# Shaping a nanobody against a UTRA domain

The target is a UTRA domain-containing protein from Micrococcales, and the sequence used may be just one domain of it. The site is a surface of β-strands, hydrophobic in the middle and charged at the edges, bordered by loops and a helix.

Target sequence: MVRRENWYFADDEPMQQGVTYIPSEVAEGTPLADSADMGKGSLYARFADRGYVIASIREEVSARMPGPDEARRLHIPDGIPVLEVLHTGIDTAGRPFEVTRFVMRADYNAVQYTMPINEEGAK

Starting nanobody (VHH): QVQLVESGGGLVQAGGSLRLSCAASGFTISGSYIWWYRQAPGKEREWVAAISGADDATWYADSVKGRFTISRDNAKNTVYLQMNSLKPEDTAVYYCNVLAFLEDGGMENYWGQGTQVTVSA

Here is the predicted structure of the unmutated complex.
């Protein structure tokens, strides 16, 4: 497994932390990529170059109060919750292989989805 | 520290069943990602099944769908692989792999030592 850590800031304040885990056989022979914005587009292109094609993405979103270490590292005032997103890239063989845990201050972040309605009326 | 101990392997006749266990200590498995992999002699390690999330979402390789079931018992901090309708092609060392969620927002990846499964014709 190869671990990658990303930080996102607004006005010199940390807003979120992302930690990505990738199987070694997928990452071997490539440099670790820099952080992508909130997405995984350039990272997924590197996976596809090596024959690992993402077929779907699963995200589990939850809200909770931060632990003491998270509050300190993200500079979270008392009473402000975090959003946690567990992001999973699933390949064409149905294997979940790319896992990213995002923890973000809820007062500065939103999670957004646009879901295309493919083959409307056909499925 | 984290420790993973697989058990439940053994010799079984084709068509039989086994239940593998992966007992975790040093962290709570609730919500963690857990994979089962297997490796037959002379072959590359292959993914078998996975479980994760608060709702215990599950995934299976095509070769085991309908025969194998992954599950989690949070009270016992243990993951299971129920293997039914076993075939000689299922003969391998089975490994659990856990992505433990840390209190600081990080993750750590751990492997068990493996348990041998042998399916005789």
């Amino acid at each position: 497994m190869v671990r990658r850590e990303n930080w996102y800031f607004a006005d010199d304040e940390p807003m979120q932390q992302g930690v990505t885990y990738i199987p070694s056989e997928v990452a071997e022979g490539t440099p670790l990529a820099d952080s992508a914005d909130m997405g995984k587009g350039s990272l997924y292109a590197r996976f596809a170059d090596r024959g690992y094609v993402i077929a779907s993405i699963r995200e589990e979103v939850s809200a909770r109060m931060p632990g003491p270490d998270e509050a300190r590292r993200l500079h979270i005032p008392d009473g402000i919750p975090v959003l946690e997103v567990l992001h999973t890239g699933i390949d064409t063989a149905g294997r979940p292989f790319e896992v990213t845990r995002f923890v973000m201050r809820a007062d500065y972040n939103a999670v957004q989805y646009t879901m295309p309605i493919n083959e409307e009326g056909a499925k | 520290q984290v420790q993973l101990v697989e058990s439940g392997g053994g010799l079984v006749q084709a068509g039989g069943s086994l239940r593998l266990s992966c007992a975790a200590s040093g962290f709570t498995i609730s919500g963690s990602y857990i994979w089962w992999y297997r490796q037959a002699p002379g072959k590359e390690r292959e993914w078998v099944a996975a479980i994760s999330g608060a709702d215990d979402a599950t995934w299976y390789a095509d070769s085991v769908k309908g025969r194998f079931t992954i599950s989690r018992d949070n009270a016992k901090n243990t993951v299971y692989l129920q293997m039914n309708s076993l075939k000689p092609e299922d003969t391998a060392v089975y490994y659990c792999n856990v992505l433990a969620f840390l209190e600081d927002g990080g993750m750590e990846n751990y492997w068990g030592q493996g348990t041998q499964v042998t399916v005789s014709a």

Residues are numbered sequentially along each chain, without an antibody numbering scheme. Every structure and binding effect here comes from computation, not measurement. Each step edits the baseline, the best design so far, and is compared with it. All edits are in the binder, whose three binding loops are called CDRs.

## The central strands and the CDR3 loop

Step 1 is F101V/L102A/E108A. Binder F101 rests on target L86 and R101, the L102 backbone hydrogen-bonds to that arginine, and E108 grazes target Y21. The change seems to hurt predicted binding, so the starting design remains the baseline. No reliable pose emerges. Valine may be too short to replace the phenylalanine, but there are no contacts to confirm this.

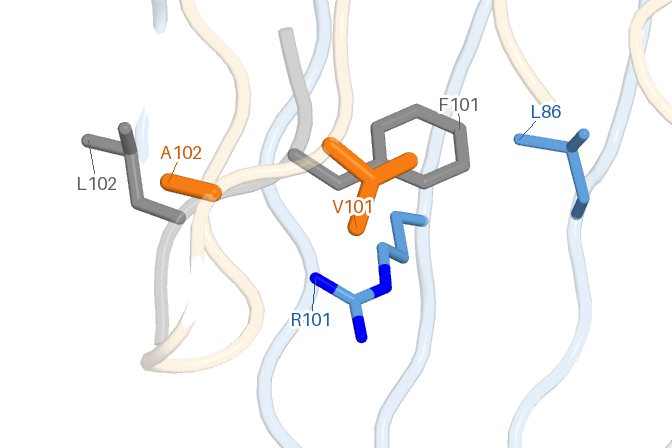
F101V and L102A beside target L86 and R101, with old side chains gray, new ones orange and target residues blue. The close-ups each come from a single predicted structure, whose polar contacts are dashed; some don't hold up in repeat predictions, and the text doesn't count them.

Step 2 is A50Y/A57S/N109H. Binder A50 sits against target P96, A57 brushes target R58, and N109 lies on target M1 and Y21. Taken together, the edits appear to disfavor predicted binding strongly and are dropped. The binder cannot be placed with confidence. Crowding by the much larger tyrosine is one possible cause.

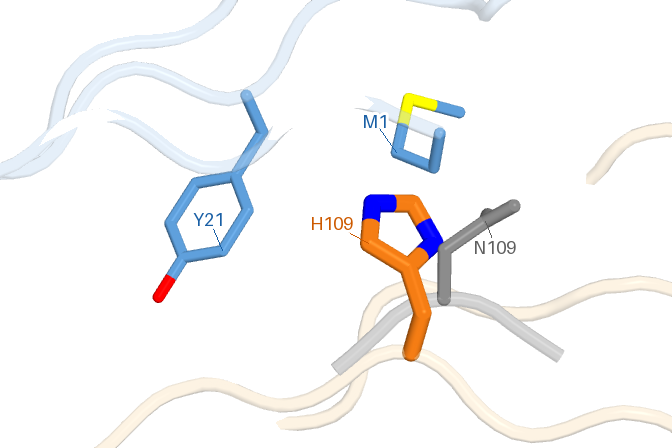
N109H with target M1 and Y21.

Step 3 is G53A/L99G/L102V. Binder G53 skims target E60, L99 covers target Y21 and V99, and L102 bonds through its backbone to target R101. This combination tends to worsen modelled binding greatly and is set aside. Again the pose is uncertain, though removing the side chain at position 99 plausibly leaves a hydrophobic patch uncovered.

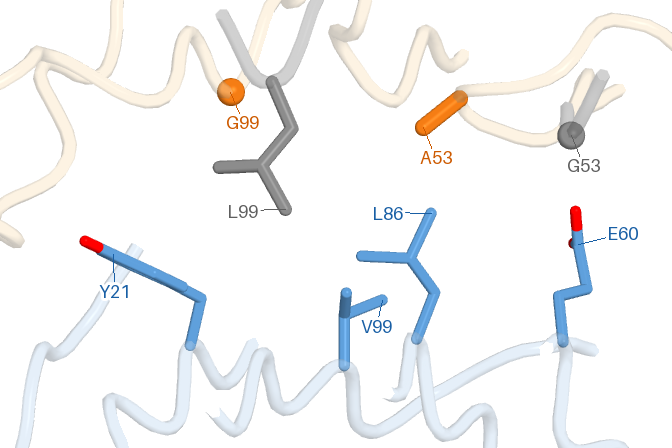
L99G and G53A with target Y21, E60, L86 and V99.

Step 4 is A100S, at a CDR3 position with no lasting target contact. It seems that A100S, placed in the baseline, is favorable to predicted binding, and it is carried forward. The serine makes no lasting contact either, so the interface does not explain the gain. Its hydroxyl might influence the shape of the loop.

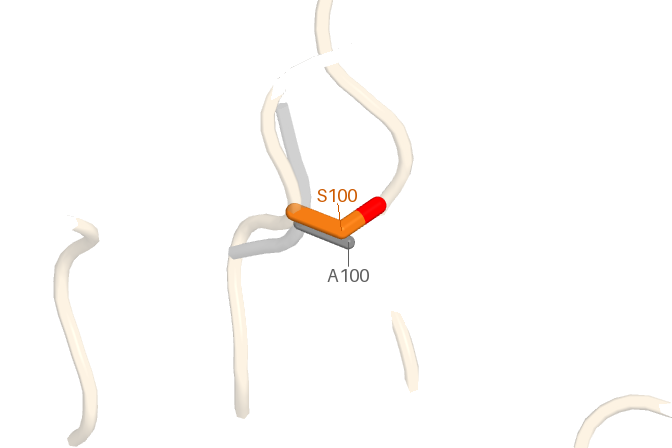
A100S, with no target residue near enough to draw.

Step 5 is S52V/G106P/E108Q. Binder S52 and E108 lightly touch target L86 and Y21, respectively, while the G106 backbone hydrogen-bonds to target R101. With these edits installed, the design is expected to be a far inferior binder, and the baseline stands.

V52 meets target R58, Q108 has no steady partner, and P106 only grazes target R3, Y21 and R101. Binder G105 also loses its backbone bond to target E70, and D104 its salt bridge to target R73. Proline restricts backbone angles and has no amide hydrogen, so it may distort this whole turn.

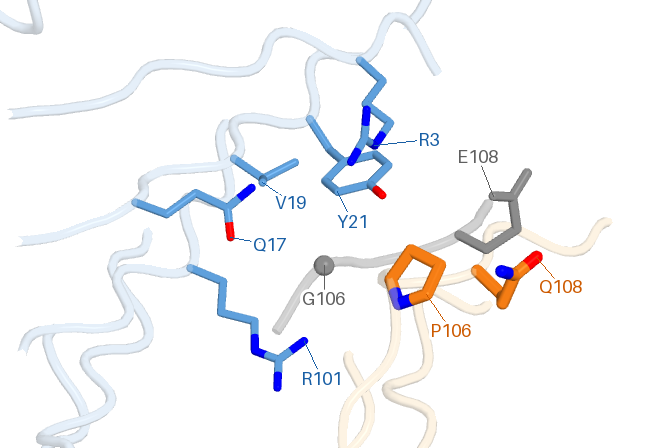
G106P and E108Q with target R3, Q17, V19, Y21 and R101.

## The charged edge and the hydrophobic patch

Step 6 is S52I/A54R/E103D. Binder S52 brushes target L86, the A54 backbone bonds to target E60, and E103 just reaches target E70. The change seems to help predicted binding, and all three edits join A100S in the baseline.

I52 now presses on target P96. R54 keeps the backbone bond, forms a salt bridge with target E60 and hydrogen-bonds to target S62. D103 stays peripheral, while binder D104 loses its bridge to target R73 and approaches the like-charged target D69. Better packing and charge pairing in CDR2 may outweigh that cost, although no single edit can be credited.

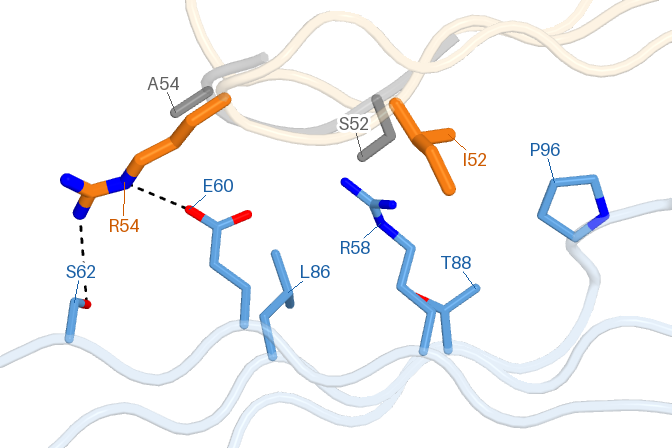
A54R and S52I among target R58, E60, S62, L86, T88 and P96.

Step 7 is D55G, which replaces an aspartate salt-bridged to target R58. Taken on its own, D55G appears to disfavor computed binding and is not kept. The glycine only skims target E60, and binder R54 loses its salt bridge to that glutamate. In this setting, the neighboring charge pairs seem to support each other.

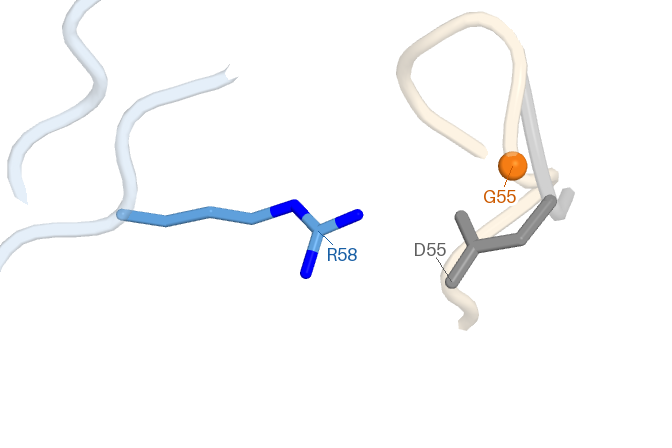
D55G beside target R58.

For step 8, consider L99M, where the leucine lies against target Y21 and V99. The edit tends to worsen predicted binding, so leucine stays. Methionine contacts target M1 and Y21 but leaves V99, and binder M107 loses target V19. New contacts, including a bond from binder Y37 to target E25, apparently do not compensate. Leucine's branched shape probably matters as well as its hydrophobicity.

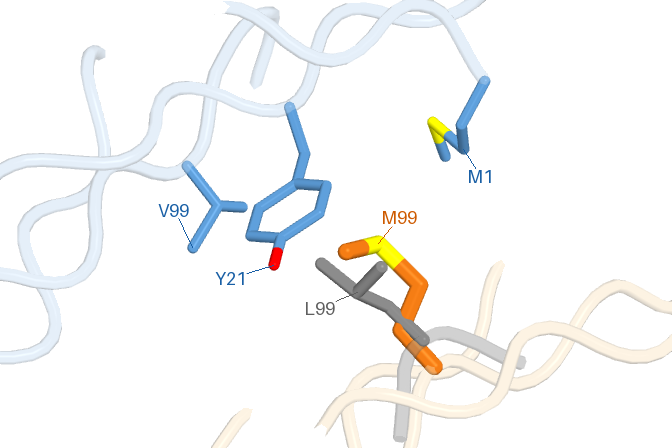
L99M with target M1, Y21 and V99.

Step 9 is R54T/L102P/G105S. Binder R54 engages target E60 and S62. The L102 and G105 backbones bond to target R101, and the latter also to target E70. Placed in the baseline, these edits seem inconsequential for predicted binding and are not adopted.

T54 hydrogen-bonds to target E60 through both side chain and backbone. P102 retains the bond to target R101, while S105 has no stable contact. A neutral hydrogen bond may substitute for the salt bridge, though gains and losses could also be cancelling.

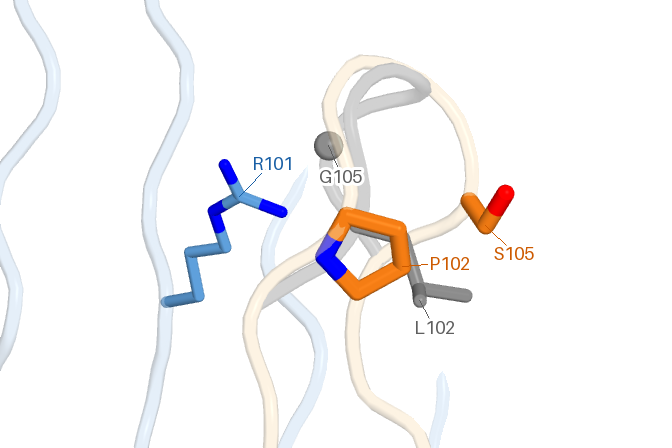
G105S and L102P near target R101, with the old binder laid onto the new pose.

Step 10 is R54K/L99Y/D103I. Binder R54 bonds to target E60 and S62, L99 covers target Y21 and V99, and D103 brushes target G67 and E70. With this set installed, the design is predicted to be an inferior binder and is discarded.

K54 keeps only the backbone bond to target E60, and I103 remains marginal. Y99 touches the same partners as leucine, but binder Y33 shifts from target T88 to E60, and I52 leaves target P96. The bulkier ring may be displacing the binder, and lysine does not reproduce arginine's side-chain bonds.

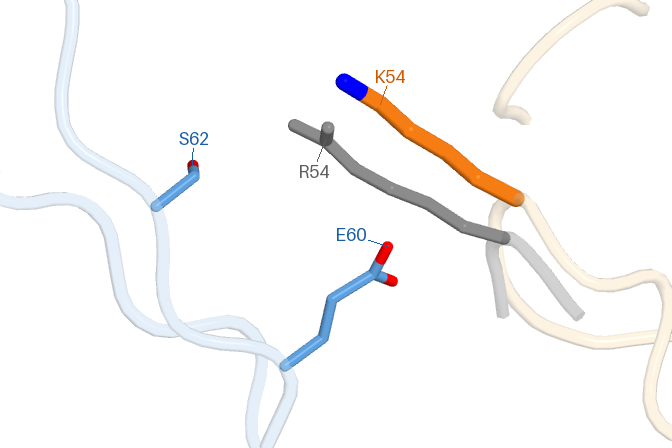
R54K with target E60 and S62.

## The middle of the sheet and the adjoining loop

Step 11 is Y33K/D55T/F101L. Binder Y33 lies across target L86, T88 and V99, hydrogen-bonding to the threonine. D55 pairs with target R58, and F101 covers target L86, V99 and R101. The change seems to hurt predicted binding badly, leaving the baseline as it is.

K33 loses target T88 and bonds to the backbone of target H87. T55 hydrogen-bonds to target R58 and E60, L101 gives up target V99, and binder R54 switches its salt bridge from target E60 to E84. Placing a charged lysine on a hydrophobic surface is a likely cost.

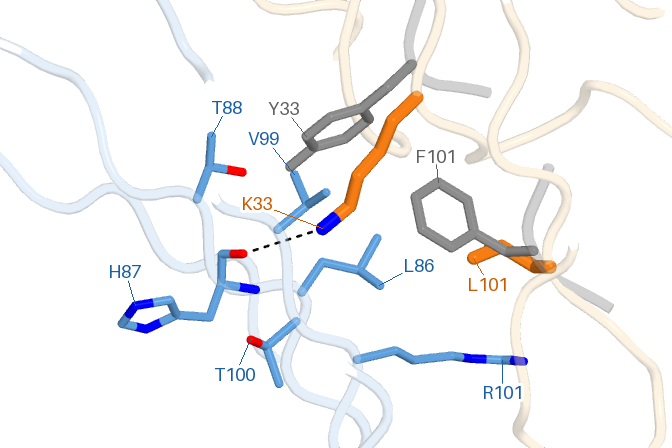
Y33K and F101L with target L86, H87, T88, V99 and R101.

Step 12 is A50M/W59N/D103H. Binder A50 and W59 both touch target P96, W59 also covers target I90, and D103 skims target G67 and E70. Taken together, the edits appear to disfavor modelled binding and are dropped.

M50 still meets target P96, and H103 makes only glancing contacts. N59 bonds to the backbone of target G94 but abandons the tryptophan's partners, while binder W35 loses its bond to the target P96 backbone. A small amide probably cannot replace the broad surface of an indole ring.

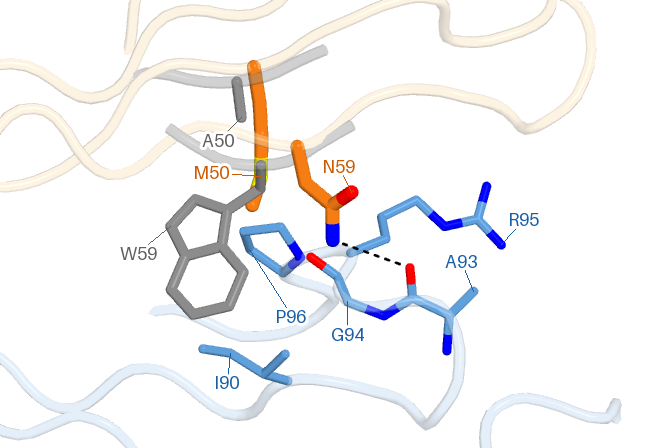
W59N and A50M with target I90, G94, R95 and P96.

For step 13, consider F101L alone, replacing the ring that rests on target L86, V99 and R101. It tends to leave predicted binding about the same, and the baseline keeps phenylalanine. Leucine holds target L86 and R101 without reaching V99, suggesting that an aromatic ring is optional here. The large loss in step 11 therefore more likely involves Y33K, D55T or an interaction among the edits.

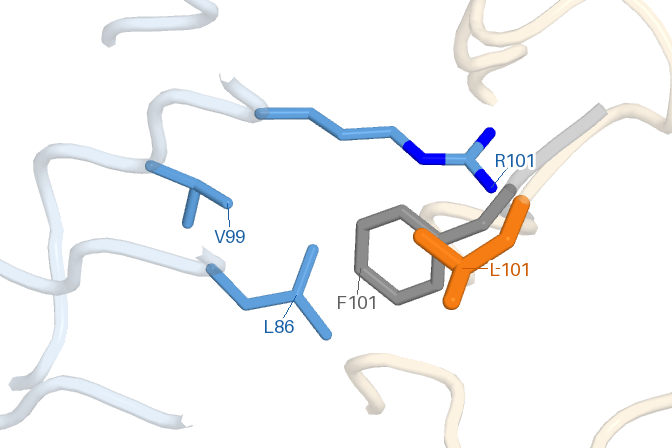
F101L with target L86, V99 and R101.

Step 14 is Y33N/G53A/D55E. Binder Y33 covers target L86, T88 and V99, G53 grazes target R58 and E60, and D55 pairs with that arginine. In the baseline, this set seems highly unfavorable to predicted binding and is not retained.

All three new residues make only faint contact. E55 keeps the negative charge but not the salt bridge, and binder R54 again trades target E60 for E84. Lost packing and disturbed charge pairing may both contribute.

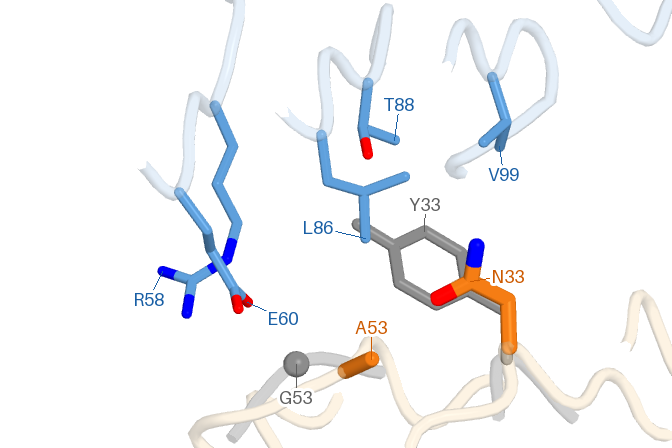
Y33N and G53A with target R58, E60, L86, T88 and V99.

## The sheet and its polar borders

Step 15 is G53P/R54S/L102A. Binder G53 lies just beside target R58 and E60, R54 bonds to target E60 and S62, and the L102 backbone holds target R101. With these edits installed, the design is expected to be an inferior binder, so the baseline holds.

P53 rests on target L86, and A102 preserves the backbone bond. S54 hydrogen-bonds to target E60 but has neither the salt bridge nor the backbone bond. Since T54 keeps that backbone bond in step 9, its loss may matter here, perhaps because proline reshapes the turn.

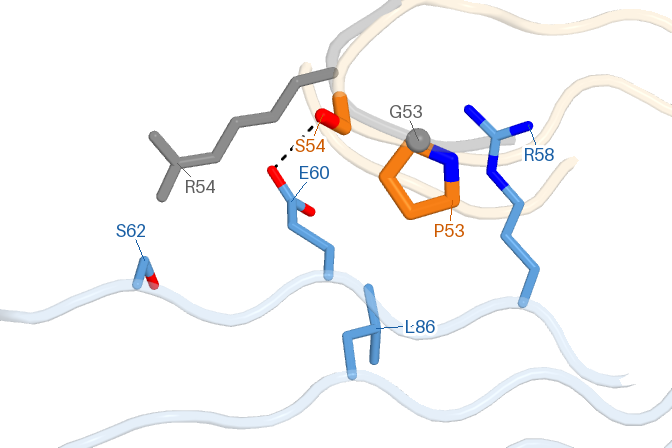
R54S and G53P with target R58, E60, S62 and L86.

Step 16 is Y33K/F101Y/D104E. Binder Y33 and F101 share target L86 and V99, and also reach target T88 and R101, respectively. D104 sits against target D69 and bonds through its backbone to target R73. The change seems to hurt computed binding severely and is discarded.

K33 keeps only target V99, which Y101 loses. E104 bonds to the backbone of target D69 and E70, but brings its carboxylate close to both acids. Repulsion there and a poorly accommodated lysine are both plausible causes.

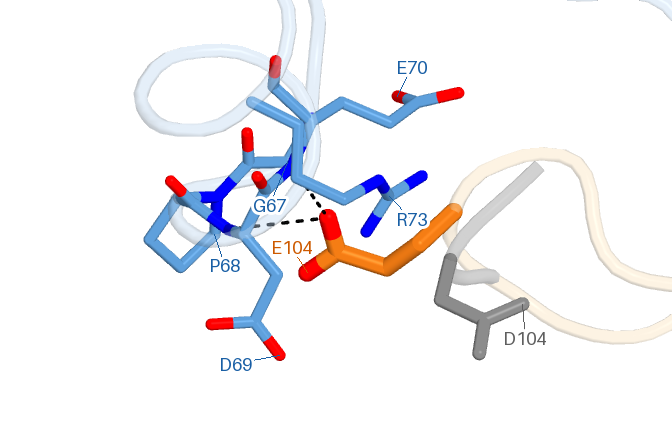
D104E with target G67, D69, E70 and R73.

Step 17 is Y33P/D55G/E108N. Binder Y33 spans target L86, T88 and V99, D55 pairs with target R58, and E108 brushes target Y21. Taken together, the edits appear to favor predicted binding, and they enter the baseline.

P33 touches only target V99, and N108 stays marginal. The G55 backbone now bonds to target E60, binder A57 settles against target R58, and the D104 backbone bonds to target Q17, although binder R54 loses its salt bridge. Because D55G alone is unfavorable in the step 7 prediction, context evidently matters. A compact, nonpolar proline may let the more flexible CDR2 sit closer, but the separate contributions are unresolved.

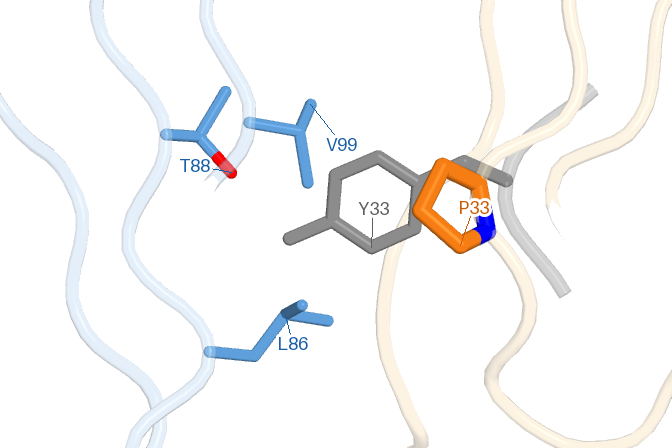
Y33P with target L86, T88 and V99.

## The whole interface

The best design is that of step 17, carrying Y33P/S52I/A54R/D55G/A100S/E103D/E108N. It is predicted to be far better than the start, with moderate confidence in its interface.

Final sequence: QVQLVESGGGLVQAGGSLRLSCAASGFTISGSPIWWYRQAPGKEREWVAAIIGRGDATWYADSVKGRFTISRDNAKNTVYLQMNSLKPEDTAVYYCNVLSFLDDGGMNNYWGQGTQVTVSA

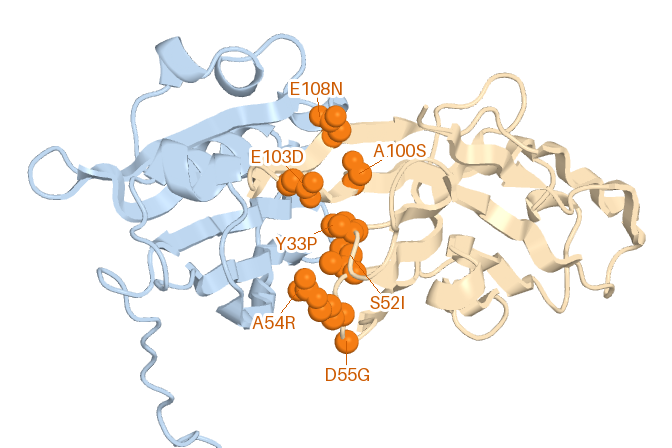
The final complex, with the target pale blue, the binder pale orange and side chains that differ from the start as orange spheres.

The predictions favor well-fitted hydrophobic cover. Binder W35, W47, A50, I52 and W59 gather around target P96, while binder L99 and M107 cover target Y21 and V99. Leucine suits position 99 best among the residues tried, and either phenylalanine or leucine serves at 101. At 33, tyrosine or, with its accompanying edits, proline is compatible. Serine is favored at 100 for reasons the contacts do not reveal.

At the polar borders, the predictions favor backbone hydrogen bonds: from binder positions 54 and 55 to target E60, and from 102, 105 and 106 to target R101. Binder D104 pairs with target R73, whereas the CDR2 salt bridges appear dispensable in some contexts.

The choices to avoid in the binder are lysine or asparagine at 33, bulky residues at 50, replacements for G53 or G106, a small polar residue at 59, and a longer acid at 104. Each of these is tested only alongside other edits, so its individual cost remains an inference.